The target is a tetratricopeptide repeat-containing protein from Marisediminitalea: MNDYKVAYGYWEQSICRANRCFDQSHTLLALFYYQQAIQRSDVLLEANPASRQSIGAMLVSHHNLAELYQRNGAYRAAWQHFQAARLKMHDILQCSGELPGPLWGSRIAYTQLCLFEKQHGAYGATKSGFLNRNIPLAFQSSQQSSTH

The starting design is a 93-residue minibinder: MFSKLQIAFLELLSEEGFSDAFRLSLGSFRRFFSSKLDEASKEDMKEVAKSIRIVLKDPEVREILKNYGKRGEKVLKFLVTALKLLEDRLEND

Predicted starting complex, target first:
Amino acid sequence: MNDYKVAYGYWEQSICRANRCFDQSHTLLALFYYQQAIQRSDVLLEANPASRQSIGAMLVSHHNLAELYQRNGAYRAAWQHFQAARLKMHDILQCSGELPGPLWGSRIAYTQLCLFEKQHGAYGATKSGFLNRNIPLAFQSSQQSSTH
Amino acid sequence: MFSKLQIAFLELLSEEGFSDAFRLSLGSFRRFFSSKLDEASKEDMKEVAKSIRIVLKDPEVREILKNYGKRGEKVLKFLVTALKLLEDRLEND
């Protein structure tokens, strides 16, 4: 019973520290506390995957980190976090069914991803094709996977 | 406001340090980051170095990274390597 409340308190501590660092322009440090918040939100989801508290913690953690990246021009990283939140909601819906919490969270994750993509484009399947931004074009072996 | 160097560093940490991909070795990271430093101003290098020092001095960062296991170890090595490369460049004329 109080194990979940204690874990939720740890998540709150992380997200508040991250937000404070971000507001103080300690952006790289904020990134690390947002990563901690994501990990702690995953613990909450394992304990209570259909609750608005657990889902909300995951969404806030990913979406605030995505905003950190977006405001700093790191659009691929921002997109990856919006997509991570959506994929986590997809898995939750598959496991729990169409309960109110999962439906609520899925709408938020989808809406936020769509808003980002309208503003900045998609940085996964659509833009990357065979290219990876971290691999120089000269070294891009076309990742042609032939499925027998 | 982030410079091109800071953006590249943030994206590298996201895709290689915290992601499942683990595609870059430390040597490949060193070569990649060095090439980005060749294009960067000293002001940008100072800003990134300051940010890394703040991260490395923070009392909880190592614990945060331990919770990521081997990915966290790799991120720590990237931070330390990046800072050393920056400091070496900032000490030279």
């Amino acid at each position: 019973m109080n194990d979940y409340k204690v874990a939720y308190g740890y998540w709150e501590q992380s997200i508040c520290r991250a937000n404070r660092c971000f507001d103080q322009s300690h952006t790289l440090l904020a990134l690390f506390y947002y990563q901690q918040a994501i990990q702690r939100s995953d613990v909450l989801l394992e304990a209570n995957p259909a609750s608005r508290q657990s889902i909300g913690a995951m969404l806030v953690s990913h979406h605030n980190l995505a905003e950190l990246y977006q405001r700093n021009g790191a659009y691929r990283a921002a997109w990856q976090h919006f997509q991570a939140a959506r994929l986590k909601m997809h898995d939750i819906l598959q496991c729990s069914g169409e309960l109110p919490g999962p439906l609520w969270g899925s709408r938020i994750a989808y809406t936020q991803l769509c808003l980002f993509e309208k503003q900045h484009g998609a940085y996964g399947a659509t833009k990357s094709g065979f290219l990876n931004r971290n691999i120089p074009l000269a070294f891009q072996s076309s990742q042609q996977s032939s499925t027998h | 406001m982030f410079s091109k160097l800071q953006i590249a560093f943030l994206e590298l940490l996201s895709e290689e340090g915290f992601s499942d991909a683990f595609r870059l070795s430390l040597g490949s990271f060193r070569r990649f980051f060095s090439s980005k430093l060749d294009e960067a101003s000293k002001e940008d290098m100072k800003e990134v170095a300051k940010s890394i020092r703040i991260v490395l001095k923070d009392p909880e960062v190592r614990e945060i990274l331990k919770n990521y296991g081997k990915r966290g170890e790799k991120v720590l090595k990237f931070l330390v390597t990046a800072l050393k490369l920056l400091e070496d460049r900032l000490e030279n004329d």

The site is mostly helical. One stretch of the target offers hydrophobic L28, L29, L31, F32 and Y33, bordered by Q35, Q36 and Q39. A second, more polar stretch includes Y69, N72, R76, Q80 and H81. Nothing here is measured; every structure and outcome is a prediction.

## Mutant 1: F2L, I7A, L65V

Together, F2L, I7A and L65V come out ahead of the starting design in the prediction. Loop residue 2 keeps target N72 but loses T27. In helix 1, residue 7 leaves target G73 and A74 and just grazes N72, while in helix 4, V65 stays against target F32. The binder shifts, gaining hydrogen bonds from Q6 to target N72 and from E11 to the backbone of target R76. Smaller side chains may let it settle better, though no single change can take the credit. This becomes the incumbent, the design on which further changes are made.

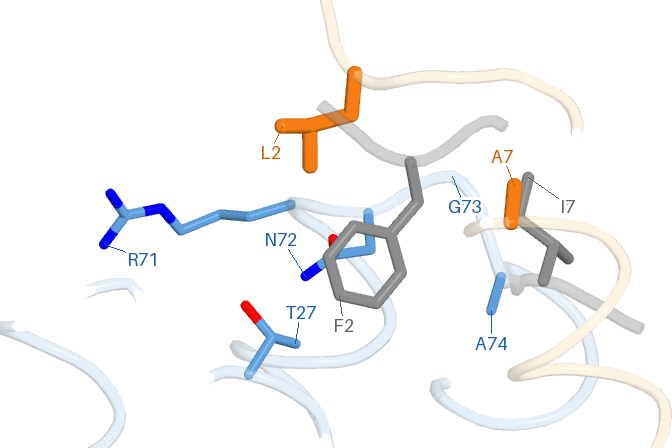
F2L and I7A near target T27, N72, G73 and A74, with old side chains gray, new ones orange and target residues blue. The close-ups each come from a single predicted structure, whose polar contacts are dashed; the description keeps to bonds found in a majority of the models.

## Mutant 2: Q6M, D20G, I54L

Combining Q6M, D20G and I54L is predicted to be severely damaging. In the incumbent, Q6 hydrogen-bonds to target N72, I54 in helix 3 rests on target H26 and L29, and D20 has no lasting contact. The mutant cannot be placed reliably, so its contacts offer no explanation, and it is dropped.

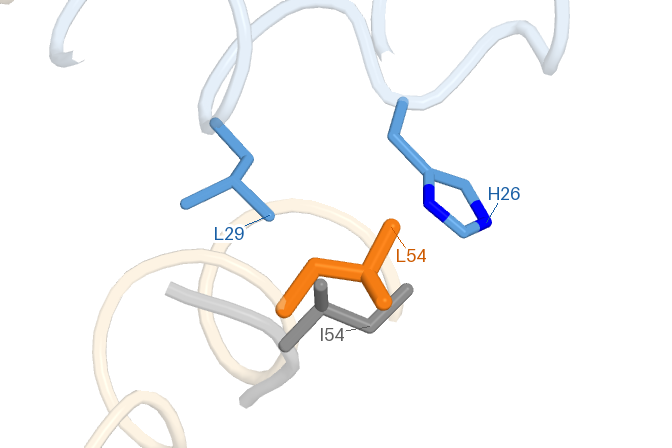
I54L beside target H26 and L29, with the mutant laid onto the incumbent's pose.

## Mutant 3: D20G

On its own, D20G is predicted to be advantageous and is kept. Neither residue at this loop position steadily touches the target; perhaps glycine eases the turn after helix 1. Suspicion for the previous loss moves to Q6M, I54L or the combination.

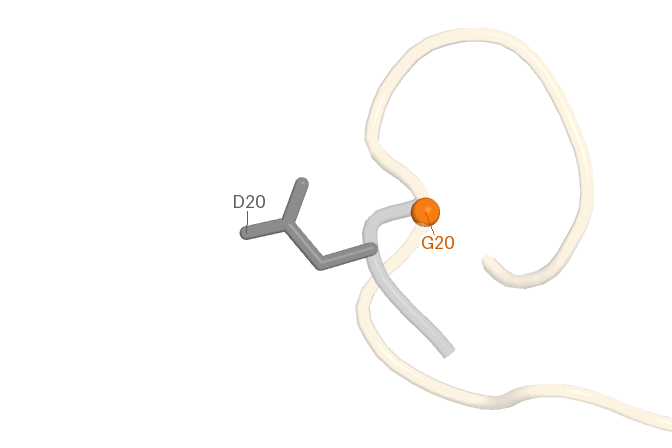
D20G, with no target residue close enough to draw.

## Mutant 4: S28Q

S28Q leaves the prediction about level. The longer side chain reaches from helix 2 to target I135, where serine had no steady partner. That gain may be offset as binder E15 loses target F130 and binder F32 loses target P136. The incumbent stands.

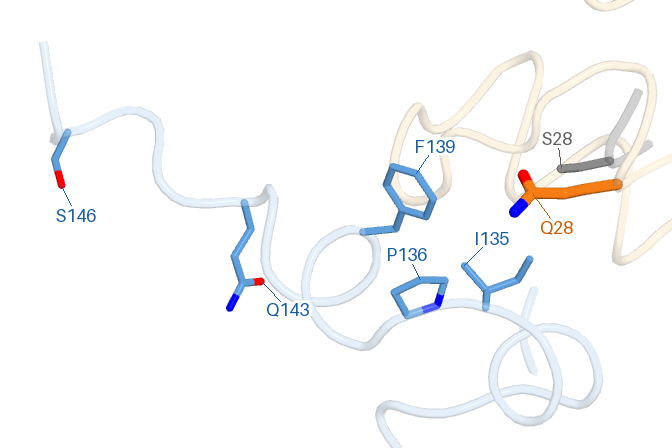
S28Q near target I135, P136 and F139.

## Mutant 5: F9M, E15I

With F9M and E15I, the design comes out behind in the prediction. In helix 1, methionine only brushes target L28, which phenylalanine packed against. I15 makes a backbone hydrogen bond with target Q35, but its side chain cannot replace glutamate's bond to Q80. The binder shifts, and Q6 and E11 lose hydrogen bonds too. These losses plausibly outweigh the new contacts, and neither change is kept.

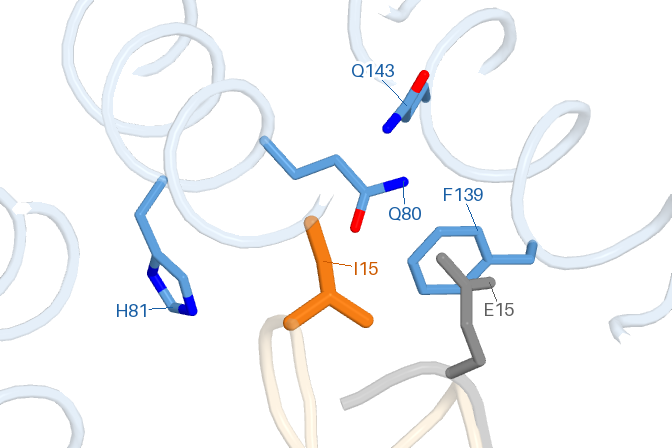
E15I near target Q80 and H81, with the old binder laid onto the new pose.

## Mutant 6: S14A, R23N, S28D

S14A, R23N and S28D are predicted to be tolerated, without gain. A14 in helix 1 still meets target Y69 but lacks serine's hydrogen bond to Q80, suggesting that bond is dispensable here. Loop residue 23 now skims target R133, and residue 28 remains without a steady partner. The incumbent is unchanged.

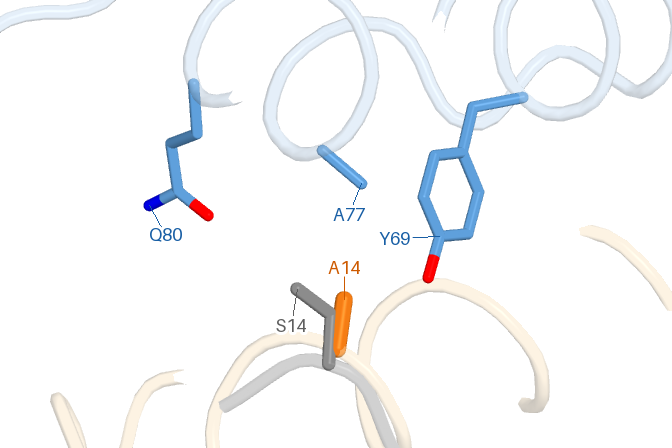
S14A beside target Y69, A77 and Q80.

## Mutant 7: S35Y, E60G, Y68W

The prediction puts S35Y, E60G and Y68W far behind, and they are discarded. In the incumbent's helix 4, E60 lies against target Y33, while Y68 hydrogen-bonds to target Q35 and packs against Q35 and Q39. Binder S35 has no steady contact. Tryptophan may fit poorly and glycine may weaken the helix, but without a trustworthy pose both are guesses.

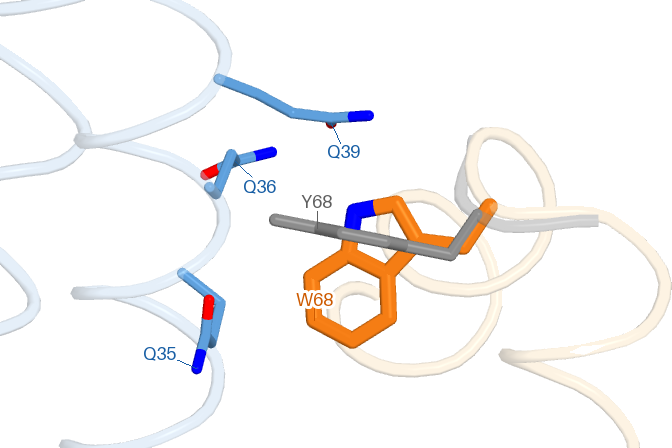
Y68W near target Q35, Q36 and Q39, with the mutant laid onto the incumbent's pose.

## Mutant 8: F18N

F18N is predicted to be highly damaging. The phenylalanine in helix 1 sits against target L31, F32 and Q35; asparagine, in a shifted pose, scarcely reaches Q80 and H81. A small polar group probably cannot cover this hydrophobic patch, and F18 stays.

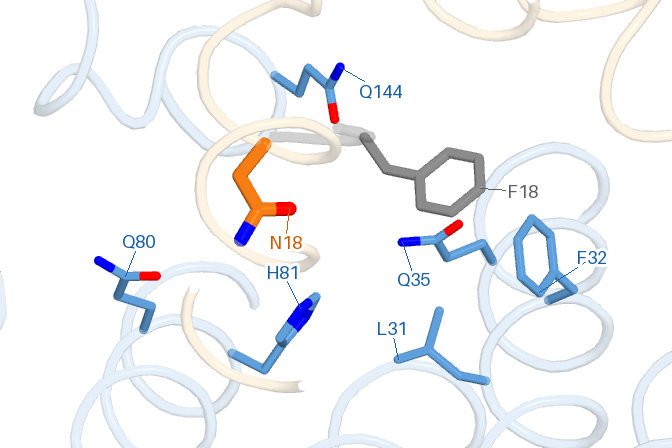
F18N with target L31, F32, Q35, Q80 and H81.

## Mutant 9: F18Y, I54V

Pairing F18Y with I54V comes out far behind in the prediction. The binder moves, residue 18 leaves its patch for target Q80, and the shorter V54 nearly loses target L29. Tyrosine's hydroxyl may be costly to bury, although valine could share the blame. Neither is retained.

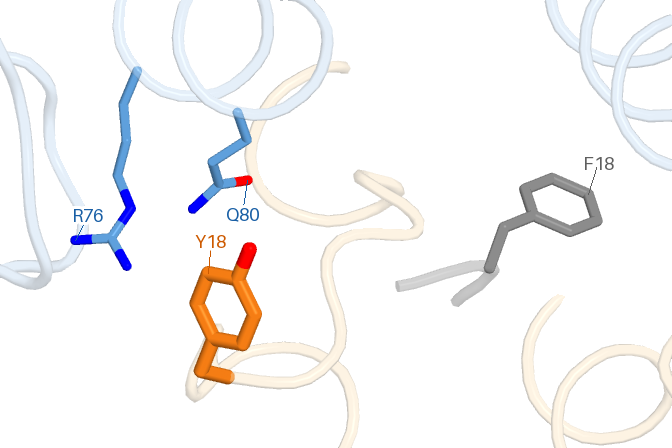
F18Y near target R76 and Q80, with the old binder laid onto the new pose.

## Mutant 10: L12D, S14Q, E39K

L12D, S14Q and E39K come out ahead in the prediction, and all enter the incumbent. D12 forms a salt bridge with target R133, where leucine had no steady contact. Serine 14 hydrogen-bonded only to target Q80, whereas glutamine bonds to Y69, Q80 and H81 and also packs against A77. Residue 39 in helix 2 stays out of the interface. The longer amide seems well matched to this polar cluster, but its contribution is not isolated.

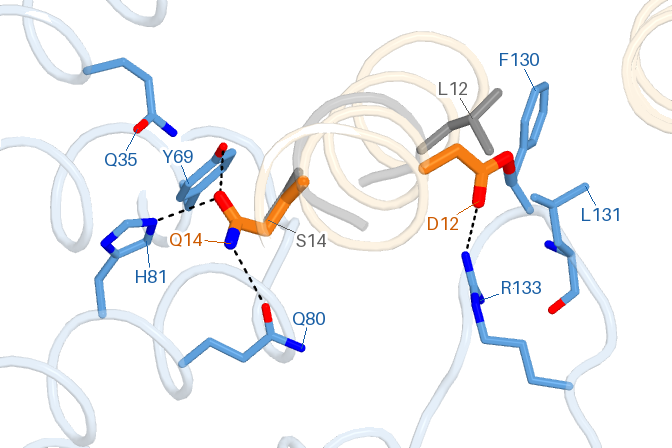
S14Q and L12D with target Y69, Q80, H81 and R133.

## Mutant 11: Q6M, S51N

Q6M with S51N is predicted to be advantageous, and both carry forward. M6 gives up the hydrogen bond to target N72, only grazing it and L28. In helix 3, N51 keeps serine's packing against target L28 and adds hydrogen bonds to the backbone of T27 and L28, both of which binder L10 now contacts too. These gains plausibly outweigh the lost bond. Since Q6M is acceptable here, I54L looks the likelier culprit in mutant 2, though the backgrounds differ.

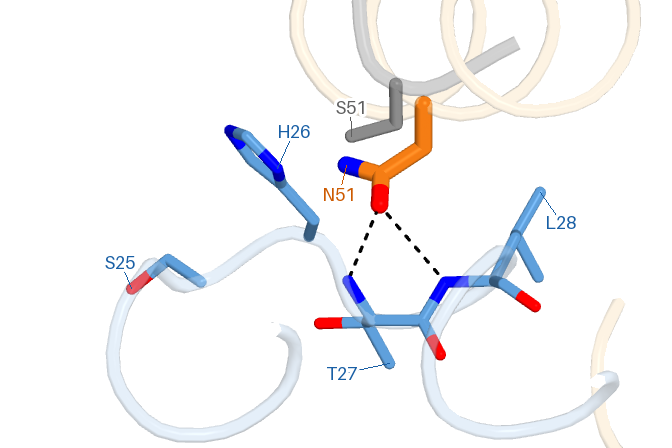
S51N beside target S25, H26, T27 and L28.

## Mutant 12: E15P

E15P falls behind in the prediction and is set aside. Glutamate's hydrogen bond to target Q80 gives way to a glancing contact with Q35. The pose shifts, and binder Q14 loses its bonds to target Y69 and H81. Proline may distort helix 1, but isoleucine also lost the Q80 bond, suggesting a shared cause.

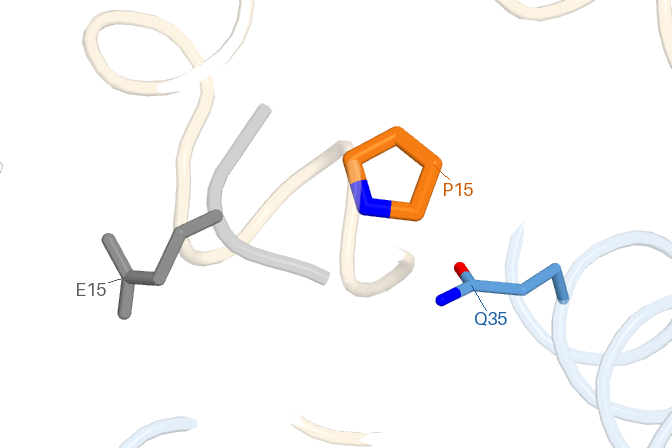
E15P near target Q35, with the old binder laid onto the new pose.

## Mutant 13: S3P

S3P is predicted to be tolerated, with no advantage, so it is not adopted. Serine's faint contact with target N72 disappears, as does binder L2's packing there. This terminal loop apparently contributes little.

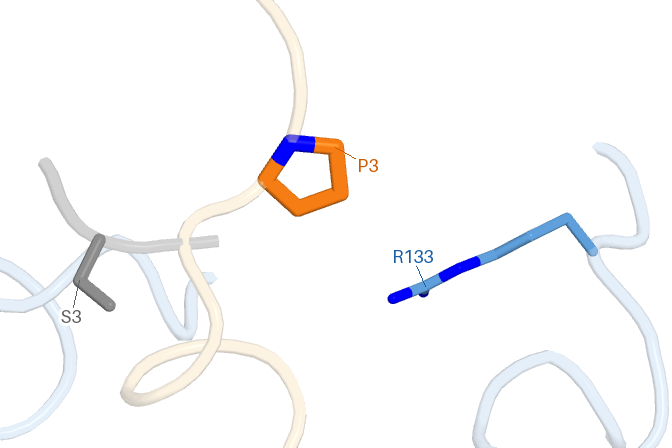
S3P with target R133, the old binder laid onto the new pose.

## Mutant 14: L2V, L10F, V75I

L2V, L10F and V75I finish about even with the incumbent in the prediction. Residue 2 still meets target N72, and residue 75 in helix 5 still meets target F32. F10 keeps leucine's contacts and adds target L31 and L68, while binder Y68 loses its packing against target Q35. The extra bulk seems to fit without helping, and the incumbent holds.

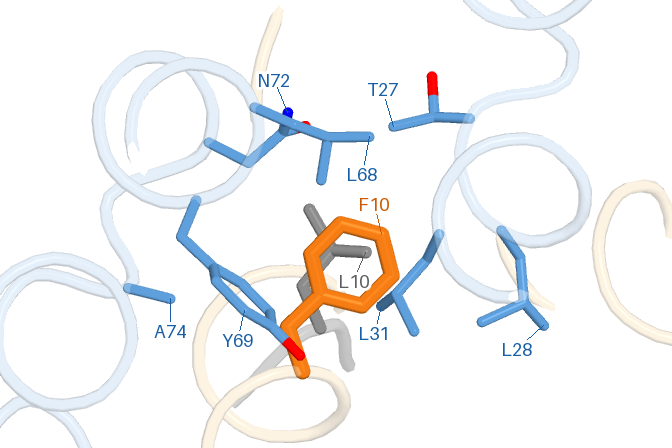
L10F among target T27, L28, L31, L68, Y69 and N72.

## Mutant 15: L2F, L10F, F18E

Together, L2F, L10F and F18E are predicted to be very damaging and are not kept. E18 has no steady contact, and in the shifted pose F10 takes over target L31, F32 and Q35. Residue 2 trades target N72 for a light touch on L28. As L10F was tolerated before, placing a charge at the hydrophobic patch is the likeliest problem.

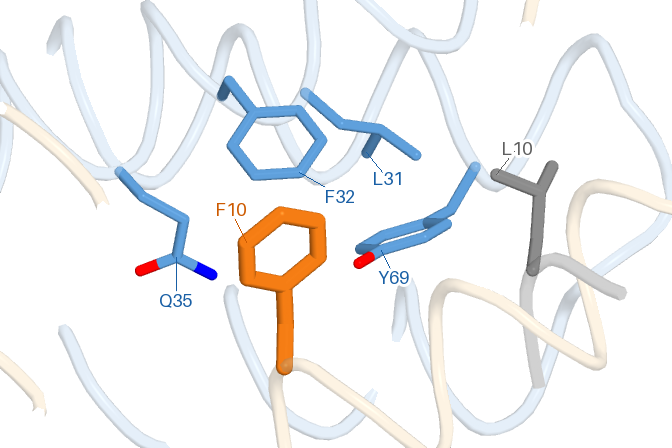
L10F near target L31, F32, Q35 and Y69, with the old binder laid onto the new pose.

## What the target wants

The best design is mutant 11, far ahead of the start and with a confidently predicted interface. It carries F2L, Q6M, I7A, L12D, S14Q, D20G, E39K, S51N and L65V.

Its sequence is: MLSKLMAAFLEDLQEEGFSGAFRLSLGSFRRFFSSKLDKASKEDMKEVAKNIRIVLKDPEVREIVKNYGKRGEKVLKFLVTALKLLEDRLEND

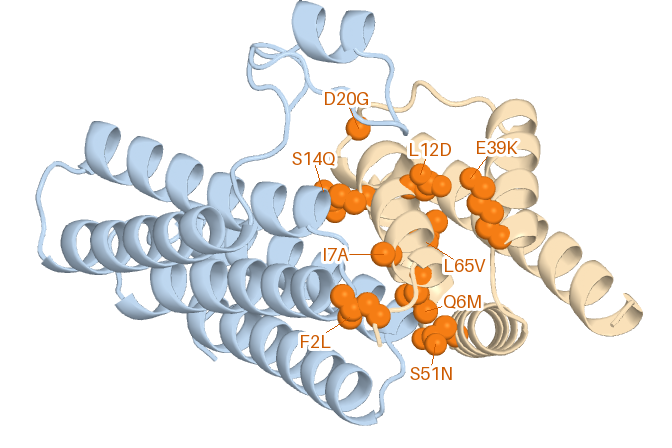
The final complex, with the target pale blue, the binder pale orange and side chains that differ from the start as orange spheres.

The predictions favor a hydrophobic center. Binder F18 covers target L31 and F32, while binder V55, V61, I64, V65, V75 and L79 gather around that same F32. Binder F9 and L10 meet target L28, and I54 meets target L29. Position 10 appears to accept leucine or phenylalanine.

Around this center, they favor polar side chains that reach a partner: E11 to the backbone of target Y75 through A77, Q14 to target Y69, Q80 and H81, E15 to target Q80, N51 to the backbone of target T27 and L28, and Y68 to target Q35. The D12 salt bridge is less persuasive, being absent from the final interface. Glycine at loop position 20 is the only change predicted to help when tried alone.

The predictions argue most strongly against polar or charged residues at binder position 18, and also against removing E15's hydrogen bond. Changes at F9, I54, E60 and Y68 deserve caution, though each was tried only alongside others.